Student: The target is an AMIN domain-containing protein from bacteria.

Target sequence: MILSATLSLLILISTGQSPPATVSPITFKNETPIPVLVQVKSIFNGQLLRDRPYLIKPGETSPPIQIPGTKSVSISDSKSPRPLVQIPLPQTNEELLIAIVGTEKSMKLELRKPTN

Starting antibody Fv: VH: EVQLQESGPSLVKPSQTLSLTCSVTGDSITSGSWSWIRKFPGNKLEYMGYINPNGGTLYHPSLKSRISITRDTSKNQYYLQLNSVTTEDTATYYCARGNPYYWGQGTSVTVSS VL: DIVLTQSPATLSVTPGDSVSLSCRASQSVDLNLHWYQQKSHESPRLLIKYMFLLISGIPSRFSGSGSGTDFTLSINSVETEDFGMYFCQQNKKKPYTFGGGTKLEIK

Structure prediction before any mutation:
Amino acid sequence: MILSATLSLLILISTGQSPPATVSPITFKNETPIPVLVQVKSIFNGQLLRDRPYLIKPGETSPPIQIPGTKSVSISDSKSPRPLVQIPLPQTNEELLIAIVGTEKSMKLELRKPTN
Amino acid sequence: EVQLQESGPSLVKPSQTLSLTCSVTGDSITSGSWSWIRKFPGNKLEYMGYINPNGGTLYHPSLKSRISITRDTSKNQYYLQLNSVTTEDTATYYCARGNPYYWGQGTSVTVSS
Amino acid sequence: DIVLTQSPATLSVTPGDSVSLSCRASQSVDLNLHWYQQKSHESPRLLIKYMFLLISGIPSRFSGSGSGTDFTLSINSVETEDFGMYFCQQNKKKPYTFGGGTKLEIK
Repeated sequence: MILSATLSLLILISTGQSPPATVSPITFKNETPIPVLVQVKSIFNGQLLRDRPYLIKPGETSPPIQIPGTKSVSISDSKSPRPLVQIPLPQTNEELLIAIVGTEKSMKLELRKPTN
Repeated sequence: EVQLQESGPSLVKPSQTLSLTCSVTGDSITSGSWSWIRKFPGNKLEYMGYINPNGGTLYHPSLKSRISITRDTSKNQYYLQLNSVTTEDTATYYCARGNPYYWGQGTSVTVSS
Repeated sequence: DIVLTQSPATLSVTPGDSVSLSCRASQSVDLNLHWYQQKSHESPRLLIKYMFLLISGIPSRFSGSGSGTDFTLSINSVETEDFGMYFCQQNKKKPYTFGGGTKLEIK
């Protein structure tokens, strides 16, 4: 069951617990010439959570990804299961727009400024 | 686009108070954290402290007895006061936003008799 | 306080060389390690945030790598505009601290 931030706050107040931290979204934009699969995983309360993989065509942007916990991302060529990038993501209150740049031999992540 | 500009004296005598102003354009100073950082001769950088959106401050422990960071939200400015300066406080002073992401141009301050 | 130790203090290279600049933290800073460039008579410029994330507008020849306490800024094929000072900075534990810097200079 996925609890909204509002519902989670109501439950925590009734039990005397502190409200959970809001999860700032992370969005990926594919600025490479190839389609990629992006998958975010996290460790939250000792459990592995896996978001679904997102197929992102050249020039396209993923939906905002809001998953709690200590996160990492795997990025692969849509035609191959082997990841081209596999790195941890920061735990931050900051909304992150991360561009996937380069080629399959030199793929990197760039941080873009958030929009208003 | 966010811009920061330091202003204040370039020369201060020992035992006096150093007072600097940072003028901010392109964003409200209540929307983020705003800091002061200084660069000593010899290229050593020191994160002096910051003021957060709710007006709370945090200072480097070595400066805590002498430093004050305040703001005036109506002028969109924030300020550094450093009391009882010595020649060891000679540095280029930067105001900055974030951690930091945007930097001012810096202002050179010499503490000398 | 978390001490960041940068090495070497000075690195003399010819344009076109590839280089690696080291930053070592006295305790783990997780991903909270950032890299700045400062050229003569300029303000510092953020290059890499959170160890891996290249800042928009920074050339792709810059990259960051490392783990918990040992961090590297790499420049693949140095260009003349790259000469200047490089600083690492941590914001894991207050007070936030900078490394002592590495000067990248022309040979």

Tutor: Every structure and binding outcome here comes from prediction, not measurement.

Student: Numbering each chain sequentially, VL F52 rests on target I87 and P88, and VL L54 on target E110. If the VL F52W + L54G mutant were made, would it lose grip?

Tutor: Yes, its predicted grip would loosen. VL W52 adds target L89, L109 and a hydrogen bond to the P88 backbone. VL G54 keeps its backbone bonds but loses target E110. Glycine's flexibility or tryptophan's bulk could be responsible.

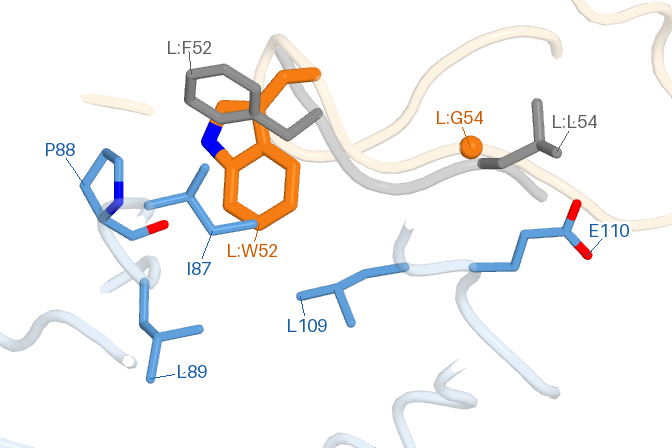
VL F52W + L54G, with old side chains gray, new ones orange, and target I87, P88, L89, L109 and E110 blue. Here and below, any dashes link polar atoms that lie close in one sampled model; only those that persist from model to model count as bonds in the text.

Student: VL L31 lies against target P88, L89 and P90. What's the verdict on VL L31R?

Tutor: Unfavourable, with far weaker predicted binding. No reliable placement emerges, but a charged arginine probably suits this nonpolar patch poorly.

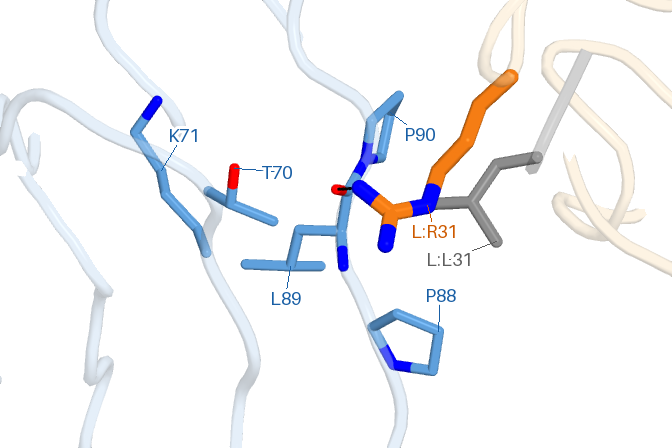
VL L31R with target T70, K71 and P88 to P90.

Student: VH Y101 touches target K113, while VL K93 has no steady contact. Does VH Y101W + VL K93T cost us any binding?

Tutor: No, predicted binding rises greatly, and this becomes the parent sequence. VH W101 hydrogen-bonds to target E94 and spreads over L111 to P114, although VL L54 and S60 lose bonds to target L109 and K108. VL T93 makes no lasting contact, so the broader ring is a plausible explanation, but the edits aren't separated.

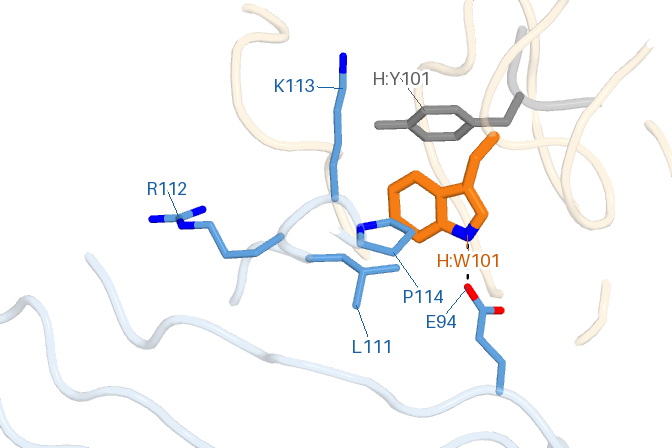
VH Y101W with target E94 and L111 to P114.

Student: VL Y50 hydrogen-bonds to target T92 and E94 and touches P90 and L96. VL L53 meets target L109 and L111. Is binding lower or higher after VL Y50L + L53M?

Tutor: Much lower in the prediction, with no dependable pose. Leucine cannot make tyrosine's side-chain hydrogen bonds, and flexible methionine may fit the target's leucines less snugly.

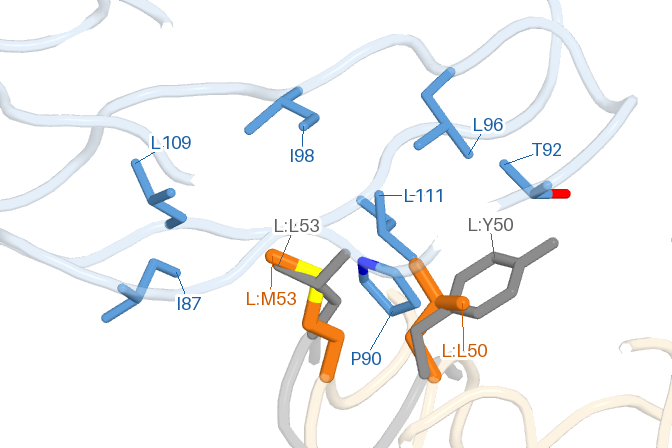
VL Y50L + L53M with target P90, T92, L96, L109 and L111.

Student: VH W101 covers target E94 and L111 to P114, and VL F52 covers target I87 and P88. Does VH W101G + VL F52Y strengthen binding?

Tutor: No, modelled binding stays about the same, so the parent sequence stands. Glycine gives up the tryptophan's contacts, while VL Y52 reaches target L109 and hydrogen-bonds to the P88 backbone. A loss and a gain may be cancelling.

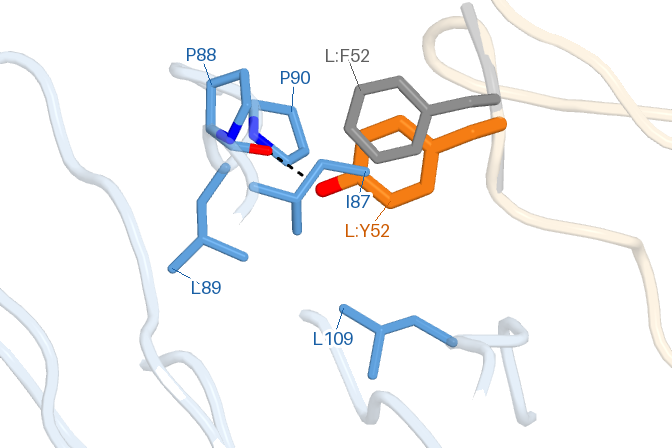
VL F52Y with target I87, P88 and L109.

Student: VH L58 has no stable target contact. Would the VH L58Y mutant lose grip?

Tutor: No, its expected grip is about the same, probably because tyrosine doesn't engage the target either. The edit isn't kept.

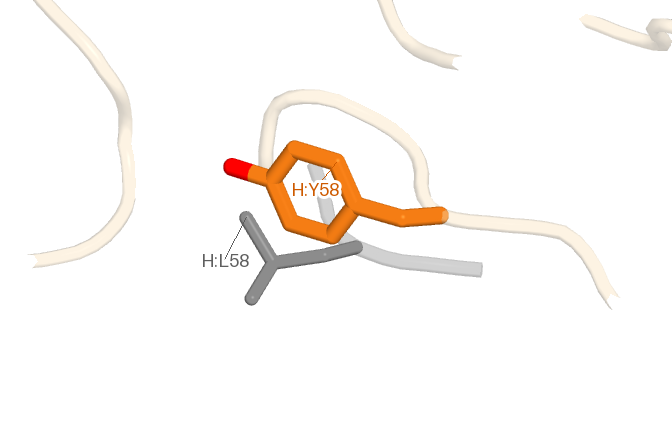
VH L58Y, with no target residue close enough to draw.

Student: VH G98 lacks steady contact, VH W101 spans target E94 and L111 to P114, and VL L54 pairs backbones with target L111. What's the verdict on VH G98L + VH W101Y + VL L54T?

Tutor: Unfavourable, with much weaker computed binding. VH Y101 holds only target K113, VH L98 adds no contact, and VL T54 keeps the backbone bond. The smaller ring's reduced coverage may matter, though either other edit could contribute.

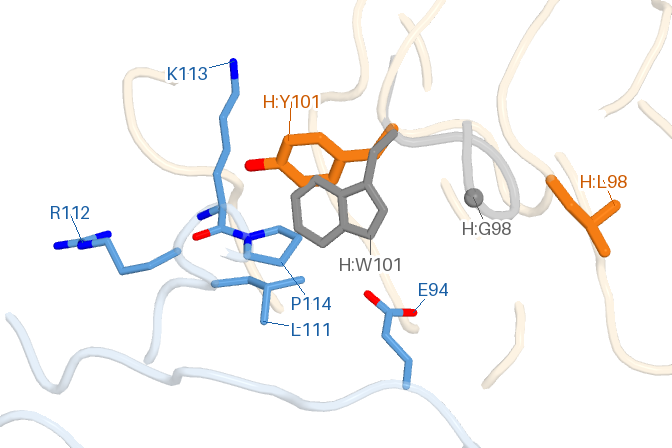
VH G98L + W101Y with target E94 and L111 to P114.

Student: VH Y102 grazes target K113 and P114, VL Y50 bonds to target T92 and E94, and VL L54 to target L111. Does VH Y102R + VL Y50D + VL L54M cost us anything?

Tutor: Yes, a great deal of predicted binding is lost, and the pose is uncertain. Repulsion is possible, since aspartate would sit near target E94 and arginine near target K113.

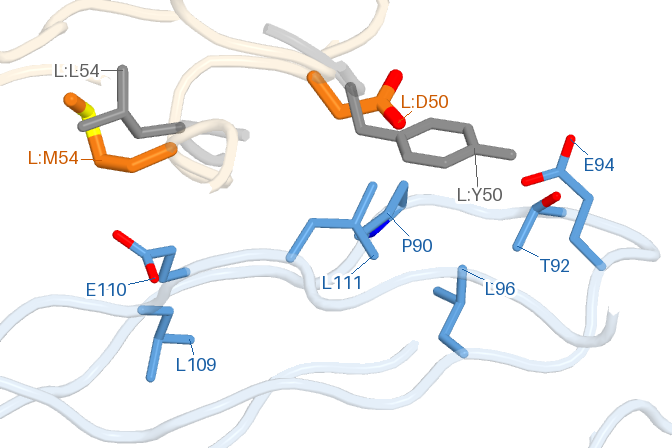
VL Y50D + L54M with target P90, T92, E94 and L111.

Student: Back to VH W101, beside target E94 and L111 to P114, and VL F52, on target I87 and P88. Is binding lower or higher after VH W101D + VL F52M?

Tutor: Far lower, as modelled. VH D101 finds no steady partner, VL M52 keeps only target I87, and VL S56 loses its backbone bond to target L111. Removing both rings likely strips away too much packing.

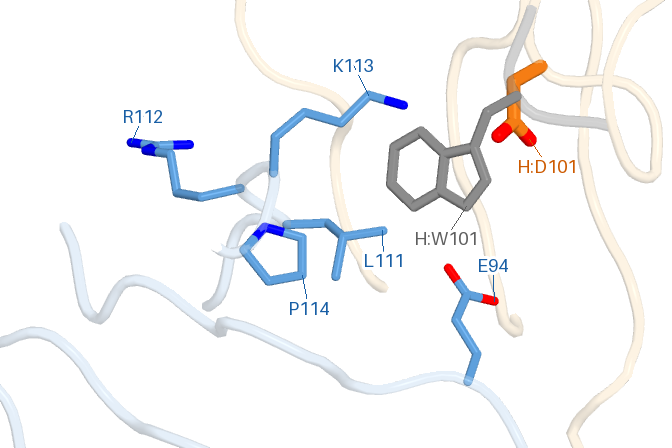
VH W101D with target E94 and L111 to P114.

Student: VL K49 forms a salt bridge with target E94, VL Y50 bonds to target T92 and E94, and VL F52 touches target I87 and P88. Does VL K49D + Y50Q + F52M strengthen binding?

Tutor: No, predicted binding gets far weaker, with no trustworthy pose. Aspartate would put a negative charge against target E94, and losing two aromatic rings may compound that.

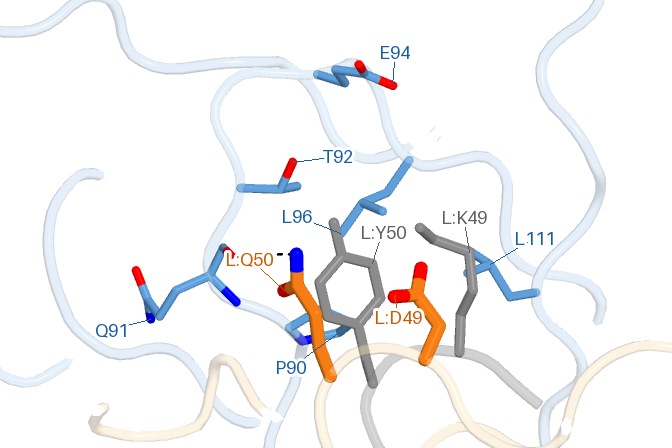
VL K49D + Y50Q with target P90, T92, E94 and L111.

Student: VL I55 leans on target L111. Would the VL I55L mutant lose grip?

Tutor: Yes, its modelled grip would loosen. Leucine keeps target L111 and adds K113, but VH W101 loses target R112 and VL L53 loses target L109. Other contacts appear too, so the contacts don't clearly explain the drop.

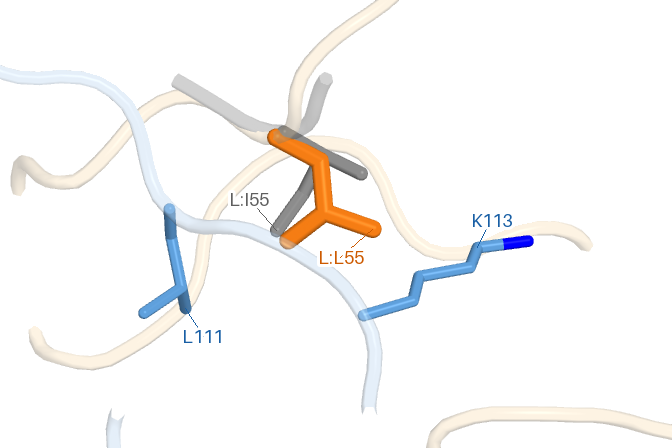
VL I55L with target L111 and K113.

Student: VL F52 still sits on target I87 and P88. What's the verdict on VL F52Y alone?

Tutor: Favourable: predicted binding improves, and this becomes the parent sequence. Tyrosine lies against target I87 and L109 and hydrogen-bonds to the P88 backbone. Its hydroxyl probably adds a polar anchor while the ring preserves packing. This also suggests that VH W101G masked the benefit earlier.

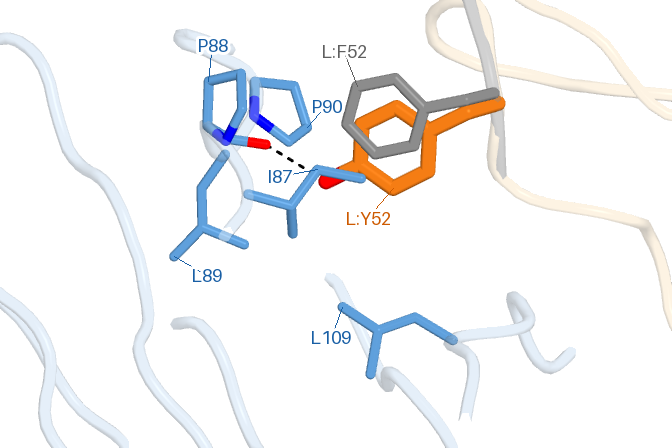
VL F52Y with target I87 to P90 and L109.

Student: VH N99 brushes target E94, while VH P100 and VL N91 have no regular contact. Does VH N99D + VH P100G + VL N91S cost us anything?

Tutor: No, it gains computed binding, and all three edits join the parent sequence. VH D99 only skims target E94 and P114, the other two remain unengaged, and VH W101 loses its hydrogen bond to target E94. These contacts don't explain the gain; altered loop flexibility is one guess.

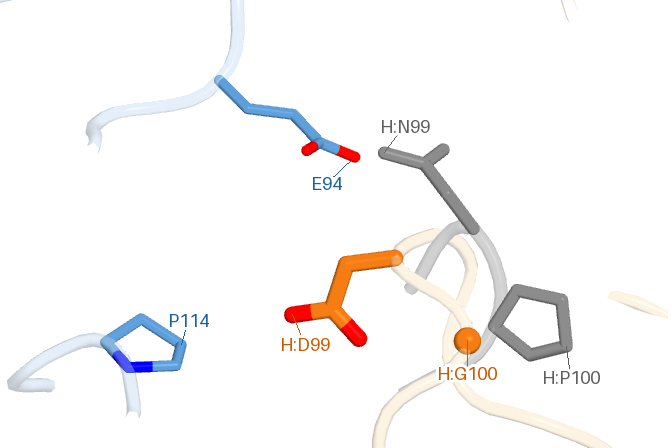
VH N99D + P100G with target E94 and P114.

Student: VL Y52 engages target I87, L109 and the P88 backbone. Is binding lower or higher after VL Y52M?

Tutor: Lower, by prediction. Methionine makes only glancing contact with those residues, likely because it has neither the flat ring nor the hydroxyl.

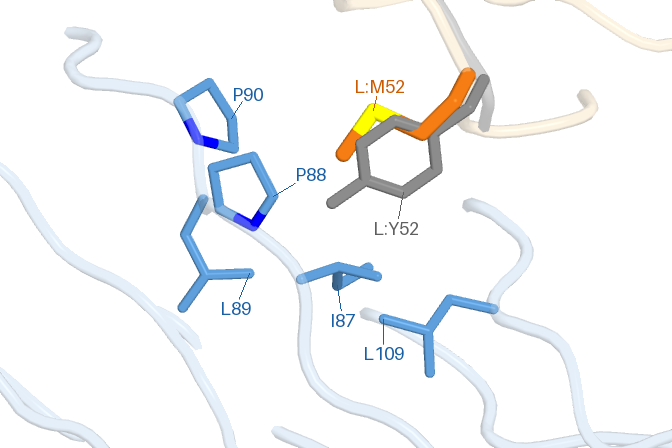
VL Y52M with target I87, P88 and L109.

Student: VL L53 nestles against target I98, L109, E110 and L111. Does VL L53Q strengthen binding?

Tutor: No, binding is expected to be far weaker, and no convincing pose emerges. This strand surface is largely hydrophobic, so glutamine's amide would probably shed water without finding hydrogen-bond partners.

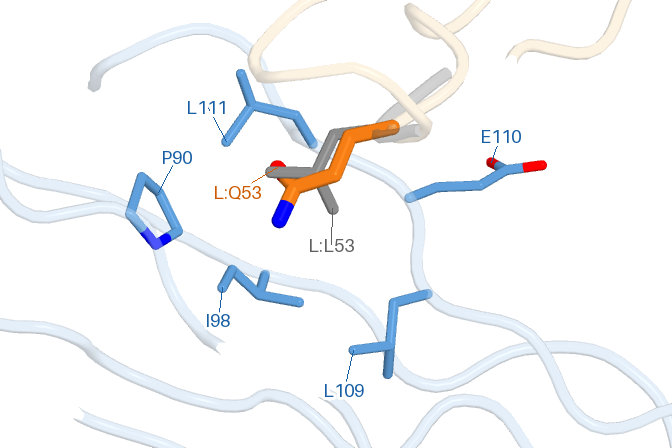
VL L53Q with target I98 and L109 to L111.

Student: VH W101 covers target L111 to P114, VL L31 covers target P88 to P90, and VL S56 pairs backbones with target L111. Would the VH W101Q + VL L31V + VL S56R mutant lose grip?

Tutor: Yes, its predicted grip would loosen sharply. VH Q101 hardly reaches target L111, VL V31 loses target L89, and VL R56 puts positive charge beside target R112. The pose shifts, breaking the salt bridge from VL K49 to target E94. Lost packing and repulsion may both contribute.

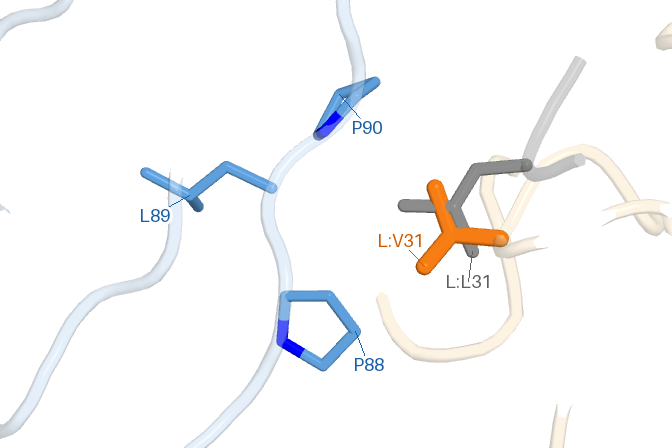
VL L31V with target P88, L89 and P90.

Student: VH D27 just grazes target N116. What's the verdict on VH D27T?

Tutor: Neutral. Predicted binding is essentially unchanged, and the edit isn't kept. Threonine makes the same faint contact, probably too peripheral to matter.

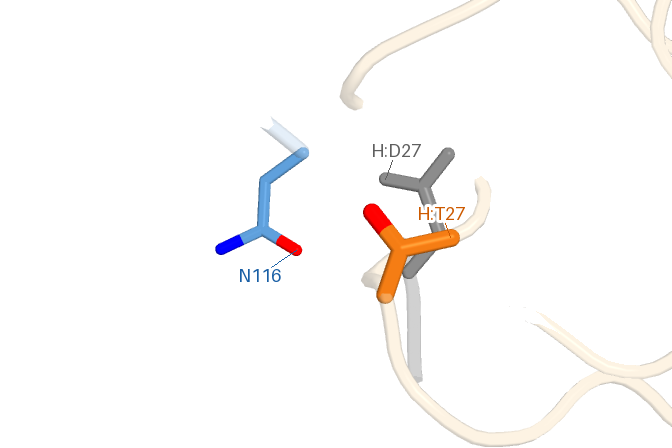
VH D27T with target N116.

Student: Which design comes out best overall?

Tutor: The one carrying VH N99D + P100G + Y101W and VL F52Y + N91S + K93T. It is predicted to bind far better than the start, with a confidently modelled interface.

Final sequence: VH: EVQLQESGPSLVKPSQTLSLTCSVTGDSITSGSWSWIRKFPGNKLEYMGYINPNGGTLYHPSLKSRISITRDTSKNQYYLQLNSVTTEDTATYYCARGDGWYWGQGTSVTVSS VL: DIVLTQSPATLSVTPGDSVSLSCRASQSVDLNLHWYQQKSHESPRLLIKYMYLLISGIPSRFSGSGSGTDFTLSINSVETEDFGMYFCQQSKTKPYTFGGGTKLEIK

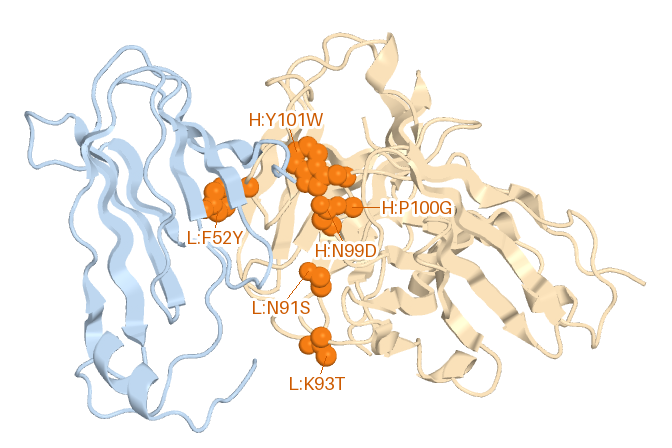
The final complex, with the target pale blue, the binder pale orange and side chains that differ from the start as orange spheres.

Student: What does this target want from a binder?

Tutor: The predictions favour an interface built around the second VL binding loop. Tyrosines at VL 50 and 52 combine packing with hydrogen bonds, to target T92 and E94 and to the target P88 backbone respectively. VL L53 and I55 supply nonpolar contact, while the VL 54 and 56 backbones pair with target L111. Around that loop, they favour leucine at VL 31 against target P88 to P90, a positive VL K49 opposite target E94, and a broad tryptophan at VH 101 over target L111 to P114.

They disfavour arginine at VL 31, methionine at VL 52, glutamine at VL 53 and even leucine at VL 55. Acidic replacements at VL 49 or 50 and a positive charge at VL 56 also look risky, though that evidence comes only from combined edits.